Fitting a nanobody to a helical face of a bacterial toxin

How does a protein cover exposed hydrophobic side chains when charged ones lie among them? Burying a nonpolar group is usually favorable, while taking water from a charge is costly. Our target, a bacterial toxin, poses this problem on a helical surface bordered by a strand, and our binder is a nanobody. Nothing here has been tested at the bench: structures and binding outcomes alike are computed.

The toxin sequence: MSSGKTRQYRLSPRALSDLDDIWRYTAETRSIEQADQYIDELVRMLATIAAMPTLARECSEFTPPVRIHLHEGRLIVYRIADDHVAILRLLGGRQDWVSILKSADL

The starting nanobody: EVQLVESGGGLVQPGGSLTLSCAASGFTGDYLYQAWYRQAPGKKRELVAAITFDGRIFYMDSVKGRFTISRDNAKNSVYLQMNSLRAEDTAVYYCARRNVGPTATISWGQGTLVTVSS

Co-folded model of the target and the binder:
Amino acid sequence: MSSGKTRQYRLSPRALSDLDDIWRYTAETRSIEQADQYIDELVRMLATIAAMPTLARECSEFTPPVRIHLHEGRLIVYRIADDHVAILRLLGGRQDWVSILKSADL
Amino acid sequence: EVQLVESGGGLVQPGGSLTLSCAASGFTGDYLYQAWYRQAPGKKRELVAAITFDGRIFYMDSVKGRFTISRDNAKNSVYLQMNSLRAEDTAVYYCARRNVGPTATISWGQGTLVTVSS
């Protein structure tokens, strides 16, 4: 059933900004090497999500509905589009992510 | 085919200046940053300067105030202006692009040698 082409992911502008914030914060508080390693880890997880996009359930409590995958304290917010997986946000668990997602600031 | 091509390396005396250029071609996906790394003989490759997709800039401490990274999106090019060069700046300088698509996470150029010697 799932033997078709592997979908690619695409980052929204806000998801790109989230990654930039993550890299900069980690580089400033830990090291550039650790920042690069963490970005590599996150990018690998995005690829995994694109390959298995139904890993997380669809959360209908948001408009439009999104899927949320938790990876070591990072919430990866995405939706499945016709030809790709749209990565909408990469949020920290300490952020008010419920309010962020309800405000449609995606 | 994606490519990063560096140019502008060479031999320069201490206190001198060089401008490195990096031309990118063939890329279709998003990226997080474009950067210059360097590697001196027997040492690990280290980040020198980075410019993010939205224009934020980061420098390693030892080059702040001496090196300037810039970008020309119309030419798909990134530059490193290196002033007040020191012997410790001798290295092969690599252009890099941190991709965020499902392919390679960093694309590298082949490098350009900078030698600072009295």
């Amino acid at each position: 059933m799932s033997s078709g082409k592997t979908r690619q992911y695409r980052l929204s502008p806000r998801a790109l900004s989230d990654l930039d914030d993550i890299w900069r914060y980690t580089a400033e508080t830990r090291s550039i090497e650790q920042a690069d390693q963490y970005i590599d880890e996150l990018v690998r997880m995005l690829a995994t999500i694109a390959a298995m996009p139904t890993l997380a359930r669809e959360c209908s409590e948001f408009t439009p509905p999104v899927r949320i995958h938790l990876h070591e304290g990072r919430l990866i917010v995405y939706r499945i589009a016709d030809d790709h997986v749209a990565i909408l946000r990469l949020l920290g668990g300490r952020q008010d992510w419920v309010s962020i997602l309800k405000s449609a600031d995606l | 085919e994606v490519q990063l091509v560096e140019s502008g390396g060479g031999l320069v005396q201490p206190g001198g200046s060089l401008t490195l250029s990096c031309a990118a071609s063939g890329f279709t996906g998003d990226y997080l940053y474009q950067a210059w790394y360097r590697q001196a003989p027997g040492k690990k490759r280290e980040l020198v300067a980075a410019i993010t997709f939205d224009g934020r800039i980061f420098y390693m401490d030892s080059v702040k105030g001496r090196f300037t990274i810039s970008r020309d999106n119309a030419k798909n090019s990134v530059y490193l202006q290196m002033n007040s060069l020191r012997a410790e700046d001798t290295a092969v300088y690599y252009c890099a692009r941190r991709n965020v698509g499902p392919t390679a996470t960093i694309s590298w150029g082949q490098g350009t040698l900078v030698t600072v010697s009295s």

Numbering runs sequentially along each chain, without an antibody scheme. At the outset, the nanobody's CDR1 loop sets Leu32 and Tyr33 against toxin Trp23, CDR2 lies near toxin Asp20, and CDR3 reaches the strand at toxin Tyr9. Each round changes the parent, meaning the best nanobody so far.

In round one, binding is computed for phenylalanine in place of Val100, methionine in place of Gly101 and lysine in place of Thr105, which together hurt it badly. In the parent's CDR3, Val100 and Gly101 form backbone hydrogen bonds with toxin Tyr9, and Thr105 grazes toxin Asp40 and Val43. Bulkier residues may disrupt the fit along the strand, but the variant cannot be placed reliably enough to tell. The parent stays.

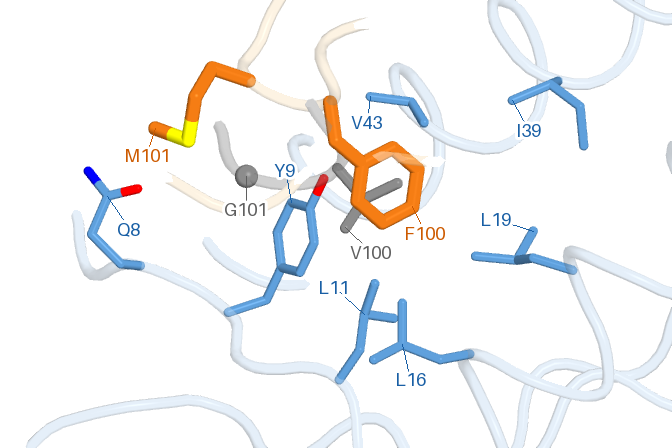
Phe100 and Met101 near toxin Tyr9 and Leu11, with old side chains gray, new ones orange and toxin residues blue. Each close-up shows one of several predicted models, with close polar atoms joined by dashes; the text counts only contacts that most of the models share.

Round two puts threonine in place of Phe53 and leucine in place of Pro102, and the predicted effect is to reduce binding. Leucine keeps proline's contact with toxin Gln8, but the short threonine in CDR2 loses toxin Leu16. The Val100 bond to toxin Tyr9 and the Arg56 salt bridge to toxin Asp20 also disappear. Uncovering Leu16 plausibly contributes, and neither change is kept.

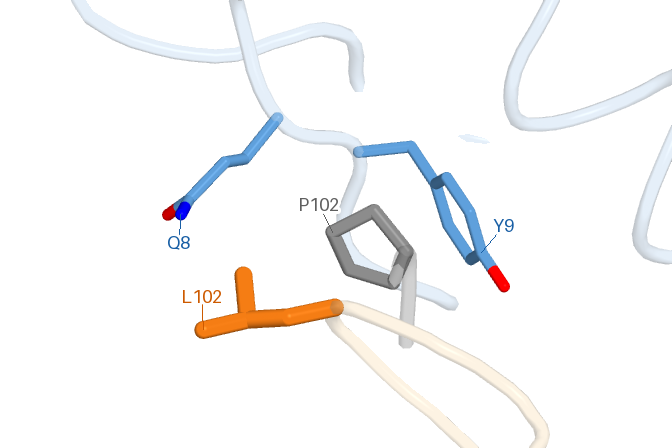
Leucine in place of Pro102, beside toxin Gln8 and Tyr9.

In round three, glycine in place of both Asp54 and Pro102 makes for a better predicted binder. Asp54 holds a negative charge near toxin Asp20, whereas Gly54 offers that acid a backbone hydrogen bond, and binder Thr52 adds another. Relieving the repulsion probably outweighs losing proline's contact with toxin Gln8 and the bond from binder Tyr37 to toxin Asp36. Both glycines carry forward.

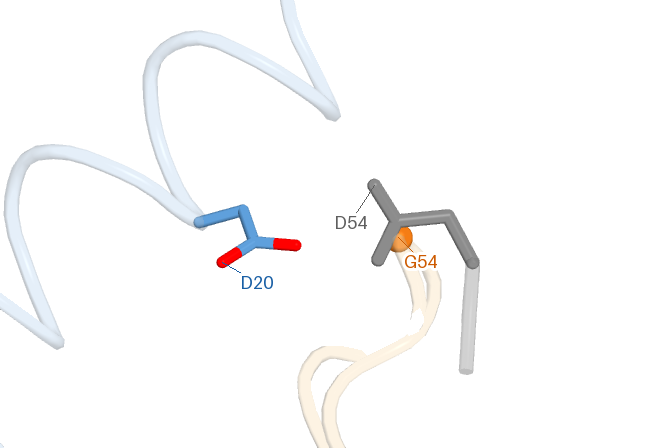
Glycine in place of Asp54, beside toxin Asp20.

With tryptophan in place of Asp30 and lysine in place of Arg98, the round four variant is expected to engage the toxin more strongly than its parent. Trp30 gives up toxin Leu16 and only brushes Leu11, while Lys98 keeps the salt bridge to toxin Asp40 but not to Asp36. The benefit may lie further along CDR3, where Gly102 now bonds to toxin Tyr9 and Ala104 settles against toxin Asp40 and Val43. This becomes the parent.

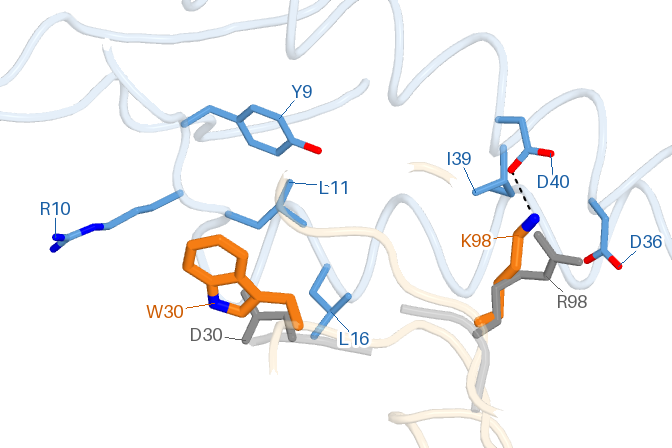
Lys98 and Trp30, with toxin Leu11, Leu16, Asp36 and Asp40.

In round five, leucine in place of Arg56, arginine in place of Phe58 and histidine in place of Lys98 yield a far weaker predicted grip. In the parent, Arg56 lies against toxin Arg24, Phe58 covers toxin Trp23, and Lys98 pairs with toxin Asp40. The variant has no dependable modelled arrangement, so we can only suspect that arginine suits the aromatic patch poorly and that mostly neutral histidine forfeits the salt bridge. All three are dropped.

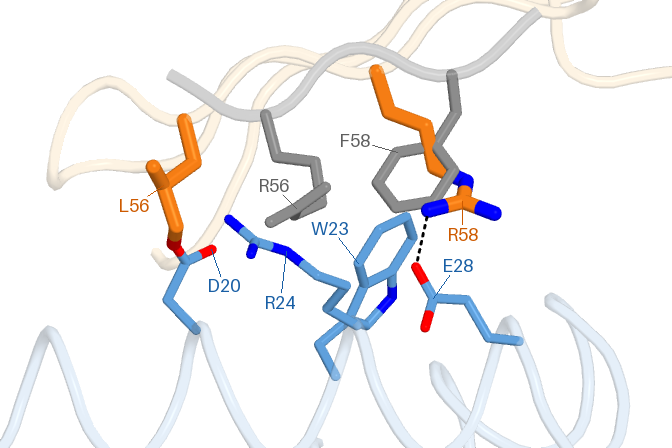
Arg58 and Leu56, with toxin Trp23, Arg24 and Glu28.

Round six checks aspartate in place of Trp30, serine in place of Gly101 and glutamate in place of Gly102; by computation, it looks like an upgrade. Glu102 lies along toxin Gln8 and hydrogen bonds to it, as a carboxylate readily can with an amide. Ser101 takes over the backbone bond to toxin Tyr9 from position 102, and the restored Asp30 makes only light contact. A better fit to the strand seems the likeliest explanation, and all three are kept.

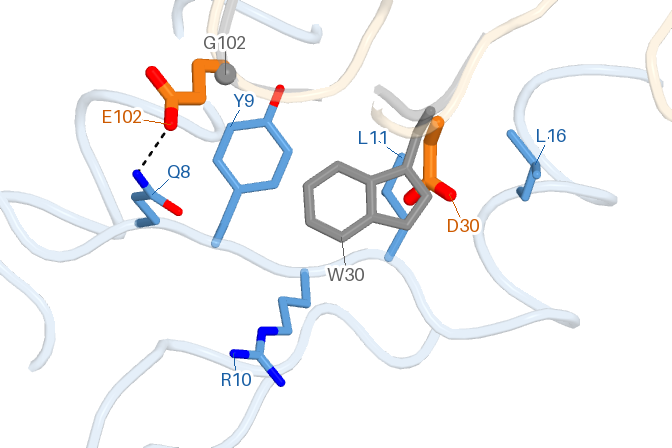
Glu102 and Asp30, with toxin Gln8, Tyr9, Leu11 and Leu16.

Round seven evaluates leucine in place of Phe58 and proline in place of Glu102, which neither help nor hurt predicted binding. Position 58 trades toxin Trp23, Arg24 and Glu28 for Ile32. Position 102 leaves toxin Gln8 for Val43 and Ala47, and Ser101 loses its bond to the strand. New nonpolar contacts may offset the losses. The parent stands.

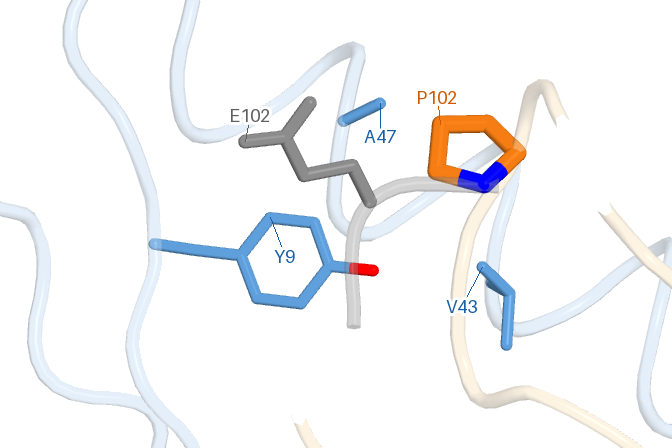
Proline in place of Glu102 near toxin Val43 and Ala47, with the old binder laid onto the new pose.

Round eight brings tyrosine in place of Phe58 and phenylalanine in place of Lys98, and the modelled effect is to reduce binding. Tyr58 still meets toxin Trp23, exchanging Arg24 and Glu28 for Ile32. Phe98 rests on toxin Asp36 and Ile39 but cannot form lysine's salt bridge to Asp40. An uncharged ring beside these acids is the more likely liability. Neither change survives.

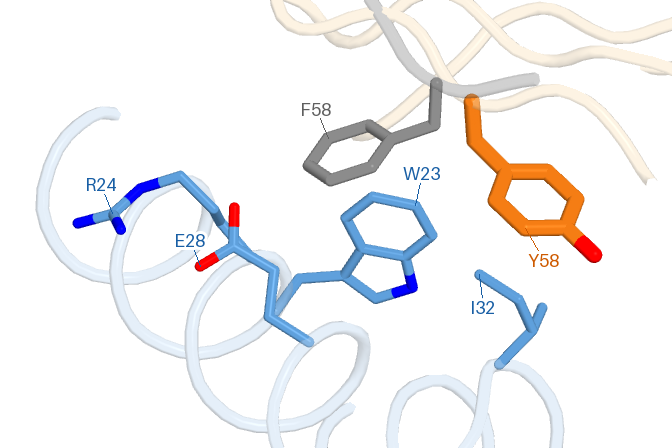
Tyrosine in place of Phe58, with toxin Trp23 and Ile32.

In round nine, tyrosine in place of Arg56 and isoleucine in place of Phe58 make for a better binder in the prediction. Arg56 pairs with toxin Asp21, but sits close to the like charge of toxin Arg24. Neutral Tyr56 spreads across toxin Trp23, Arg24 and Glu28 and hydrogen bonds to the glutamate, while Ile58 spans toxin Trp23 and Ile32. The pair appears to cover this patch without the repulsion, and both enter the parent.

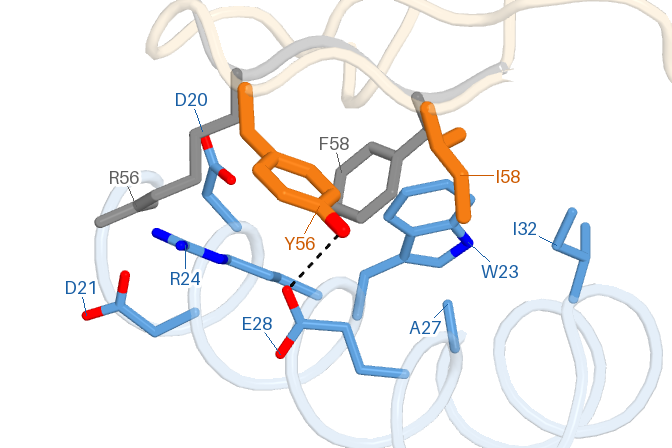
Tyr56 and Ile58, with toxin Trp23, Arg24, Glu28 and Ile32.

With asparagine in place of both Gly54 and Gly55, and aspartate in place of Ala104, the round ten variant is predicted to engage about as strongly as its parent. Asn54 retains the backbone bond to toxin Asp20 and adds a hydrogen bond to Ser17, while Asn55 finds no lasting partner. Asp104 loses alanine's hold on toxin Asp40 and Val43, and Val100 loses its strand bond. Gains in CDR2 may cancel losses in CDR3, and the parent remains.

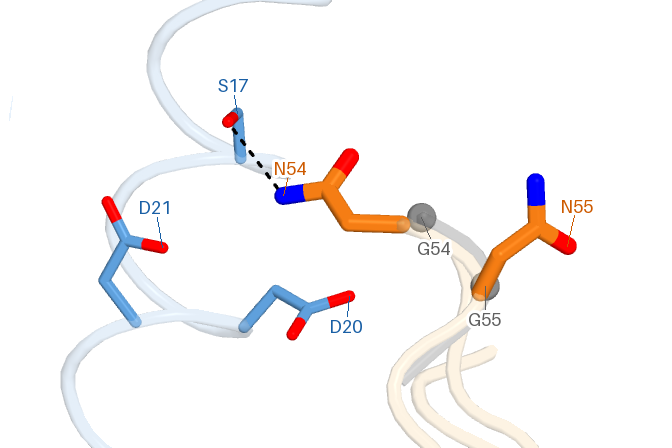
Asn54 and Asn55, with toxin Ser17, Asp20 and Asp21.

In round eleven, tryptophan in place of Ser101 and phenylalanine in place of Thr103 yield a binder expected to grip less firmly. Trp101, like serine, only skims toxin Tyr9. Phe103 reaches toxin Thr6 instead of brushing Tyr9 and Val43, and Glu102 no longer nestles against toxin Gln8. The large rings may unsettle the loop for little return, and they are discarded.

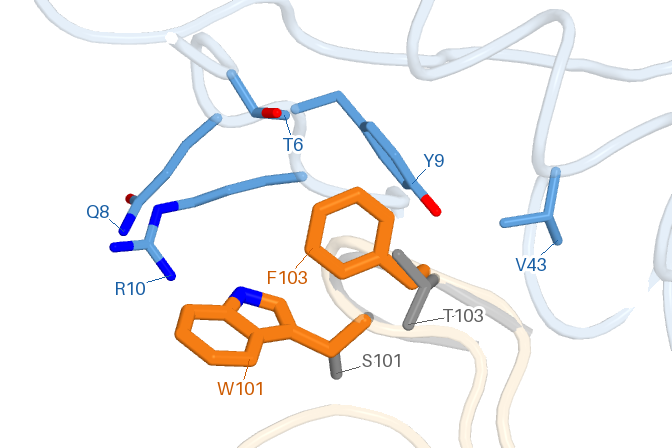
Phe103 and Trp101, with toxin Thr6, Gln8 and Tyr9.

Round twelve checks arginine in place of Phe53, lysine in place of Glu102 and serine in place of Thr103; the computed result looks like a wash. Arg53 still leans on toxin Leu16 and Lys102 on toxin Gln8, though the hydrogen bond there is gone. Ser103 keeps threonine's faint contacts. The long carbon stems of arginine and lysine may supply enough packing. We keep the parent.

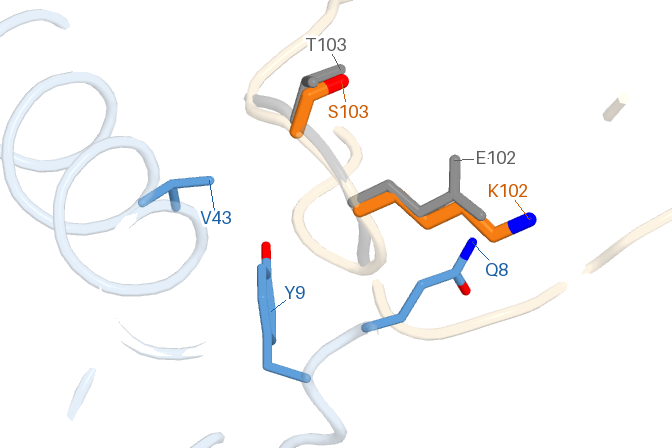
Lys102 and Ser103, with toxin Gln8, Tyr9 and Val43.

Round thirteen evaluates histidine in place of Ile58 and tyrosine in place of Ala104, which leave predicted binding about where it is. Histidine preserves the contacts with toxin Trp23 and Ile32. Tyr104 loses toxin Asp40 and Val43, and Glu102 loses its packing against toxin Gln8. The contacts do not explain why this costs so little. Neither change is adopted.

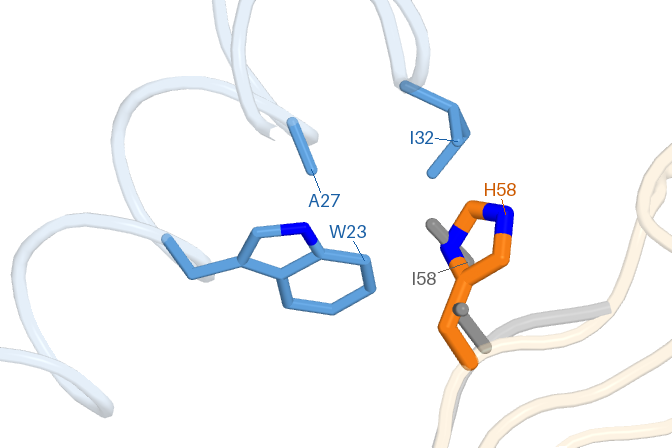
Histidine in place of Ile58, with toxin Trp23, Ala27 and Ile32.

Round fourteen puts tryptophan in place of Ile58 and lysine in place of Ile106, doing essentially nothing to modelled binding. Trp58 meets the same toxin residues, Trp23 and Ile32. Lys106 turns a glancing contact with toxin Asp36 into a salt bridge, which perhaps only repays the cost of shedding water. The parent is unchanged.

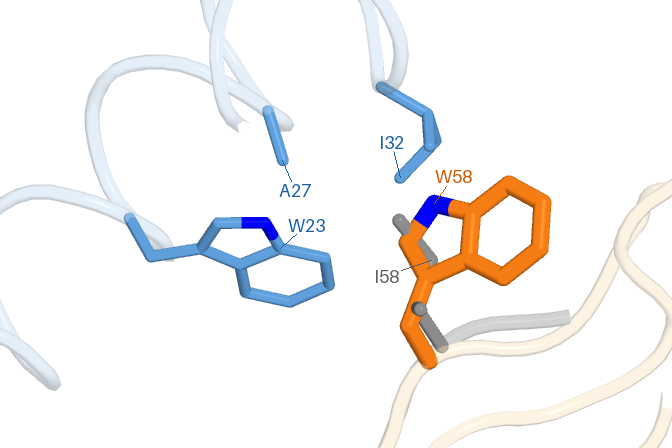
Tryptophan in place of Ile58, with toxin Trp23, Ala27 and Ile32.

In round fifteen, histidine in place of Tyr33 and glutamate in place of Tyr56 make for a worse predicted binder. His33 loses the hydrogen bond to toxin Asp36 and scarcely reaches Trp23. Binder Leu32 lifts off toxin Leu19, Asp20 and Trp23, although binder Tyr31 picks up toxin Leu11 and Leu16. Glu56 exchanges tyrosine's broad contact for a salt bridge to toxin Arg24, close to the like charge of Asp20. Either change could be responsible, and both are dropped.

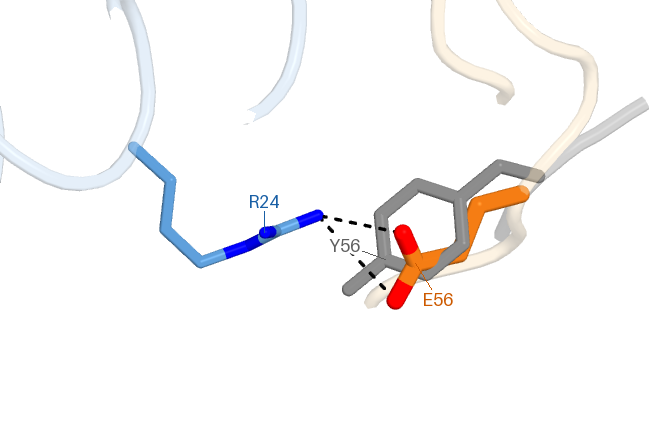
Glutamate in place of Tyr56 near toxin Arg24, with the old binder laid onto the new pose.

With tryptophan in place of Tyr33 and glutamate in place of Tyr56, the round sixteen variant is predicted to engage far less strongly than its parent. Trp33 retains tyrosine's contacts with toxin Trp23 and Asp36, hydrogen bond included. Glu56 keeps toxin Arg24 but loses Trp23 and Glu28. Suspicion falls on the glutamate shared with the previous round, though the contacts do not explain the steeper decline. The parent stays.

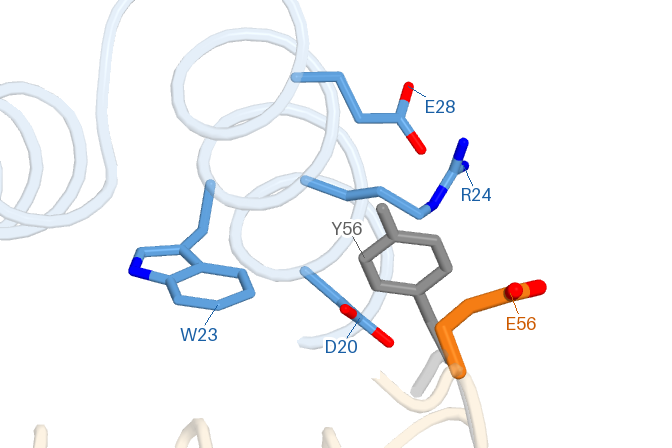
Glutamate in place of Tyr56, with toxin Asp20, Trp23, Arg24 and Glu28.

The best design overall comes from round nine and is predicted to bind far better than the start. It differs by Gly54, Tyr56, Ile58, Lys98, Ser101 and Glu102.

Its sequence: EVQLVESGGGLVQPGGSLTLSCAASGFTGDYLYQAWYRQAPGKKRELVAAITFGGYIIYMDSVKGRFTISRDNAKNSVYLQMNSLRAEDTAVYYCARKNVSETATISWGQGTLVTVSS

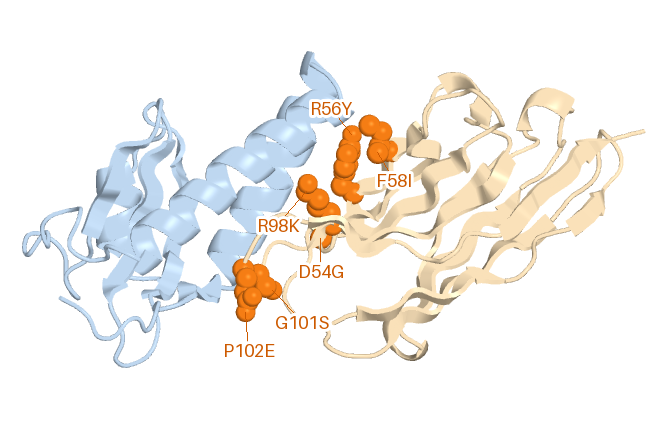
The final complex, with the toxin pale blue, the nanobody pale orange and side chains that differ from the start as orange spheres.

Because the changes come in groups, preferences at single positions remain inferences. Around toxin Trp23, the predictions favor a nonpolar and aromatic cover from binder Leu32, Tyr33 and Tyr56, with the tyrosines bonding to toxin Asp36 and Glu28. Position 58 accepts isoleucine, histidine or tryptophan. Position 53 seems to need enough length to reach toxin Leu16, position 54 a neutral residue beside toxin Asp20, and position 98 a positive charge for toxin Asp40.

Along the strand, the predictions favor compact residues at binder positions 100 and 101 and backbone bonding to toxin Tyr9, while position 102 is more permissive. They disfavor crowding that loop with large side chains, giving up the charge at 98, and putting an acid in place of the ring at 56.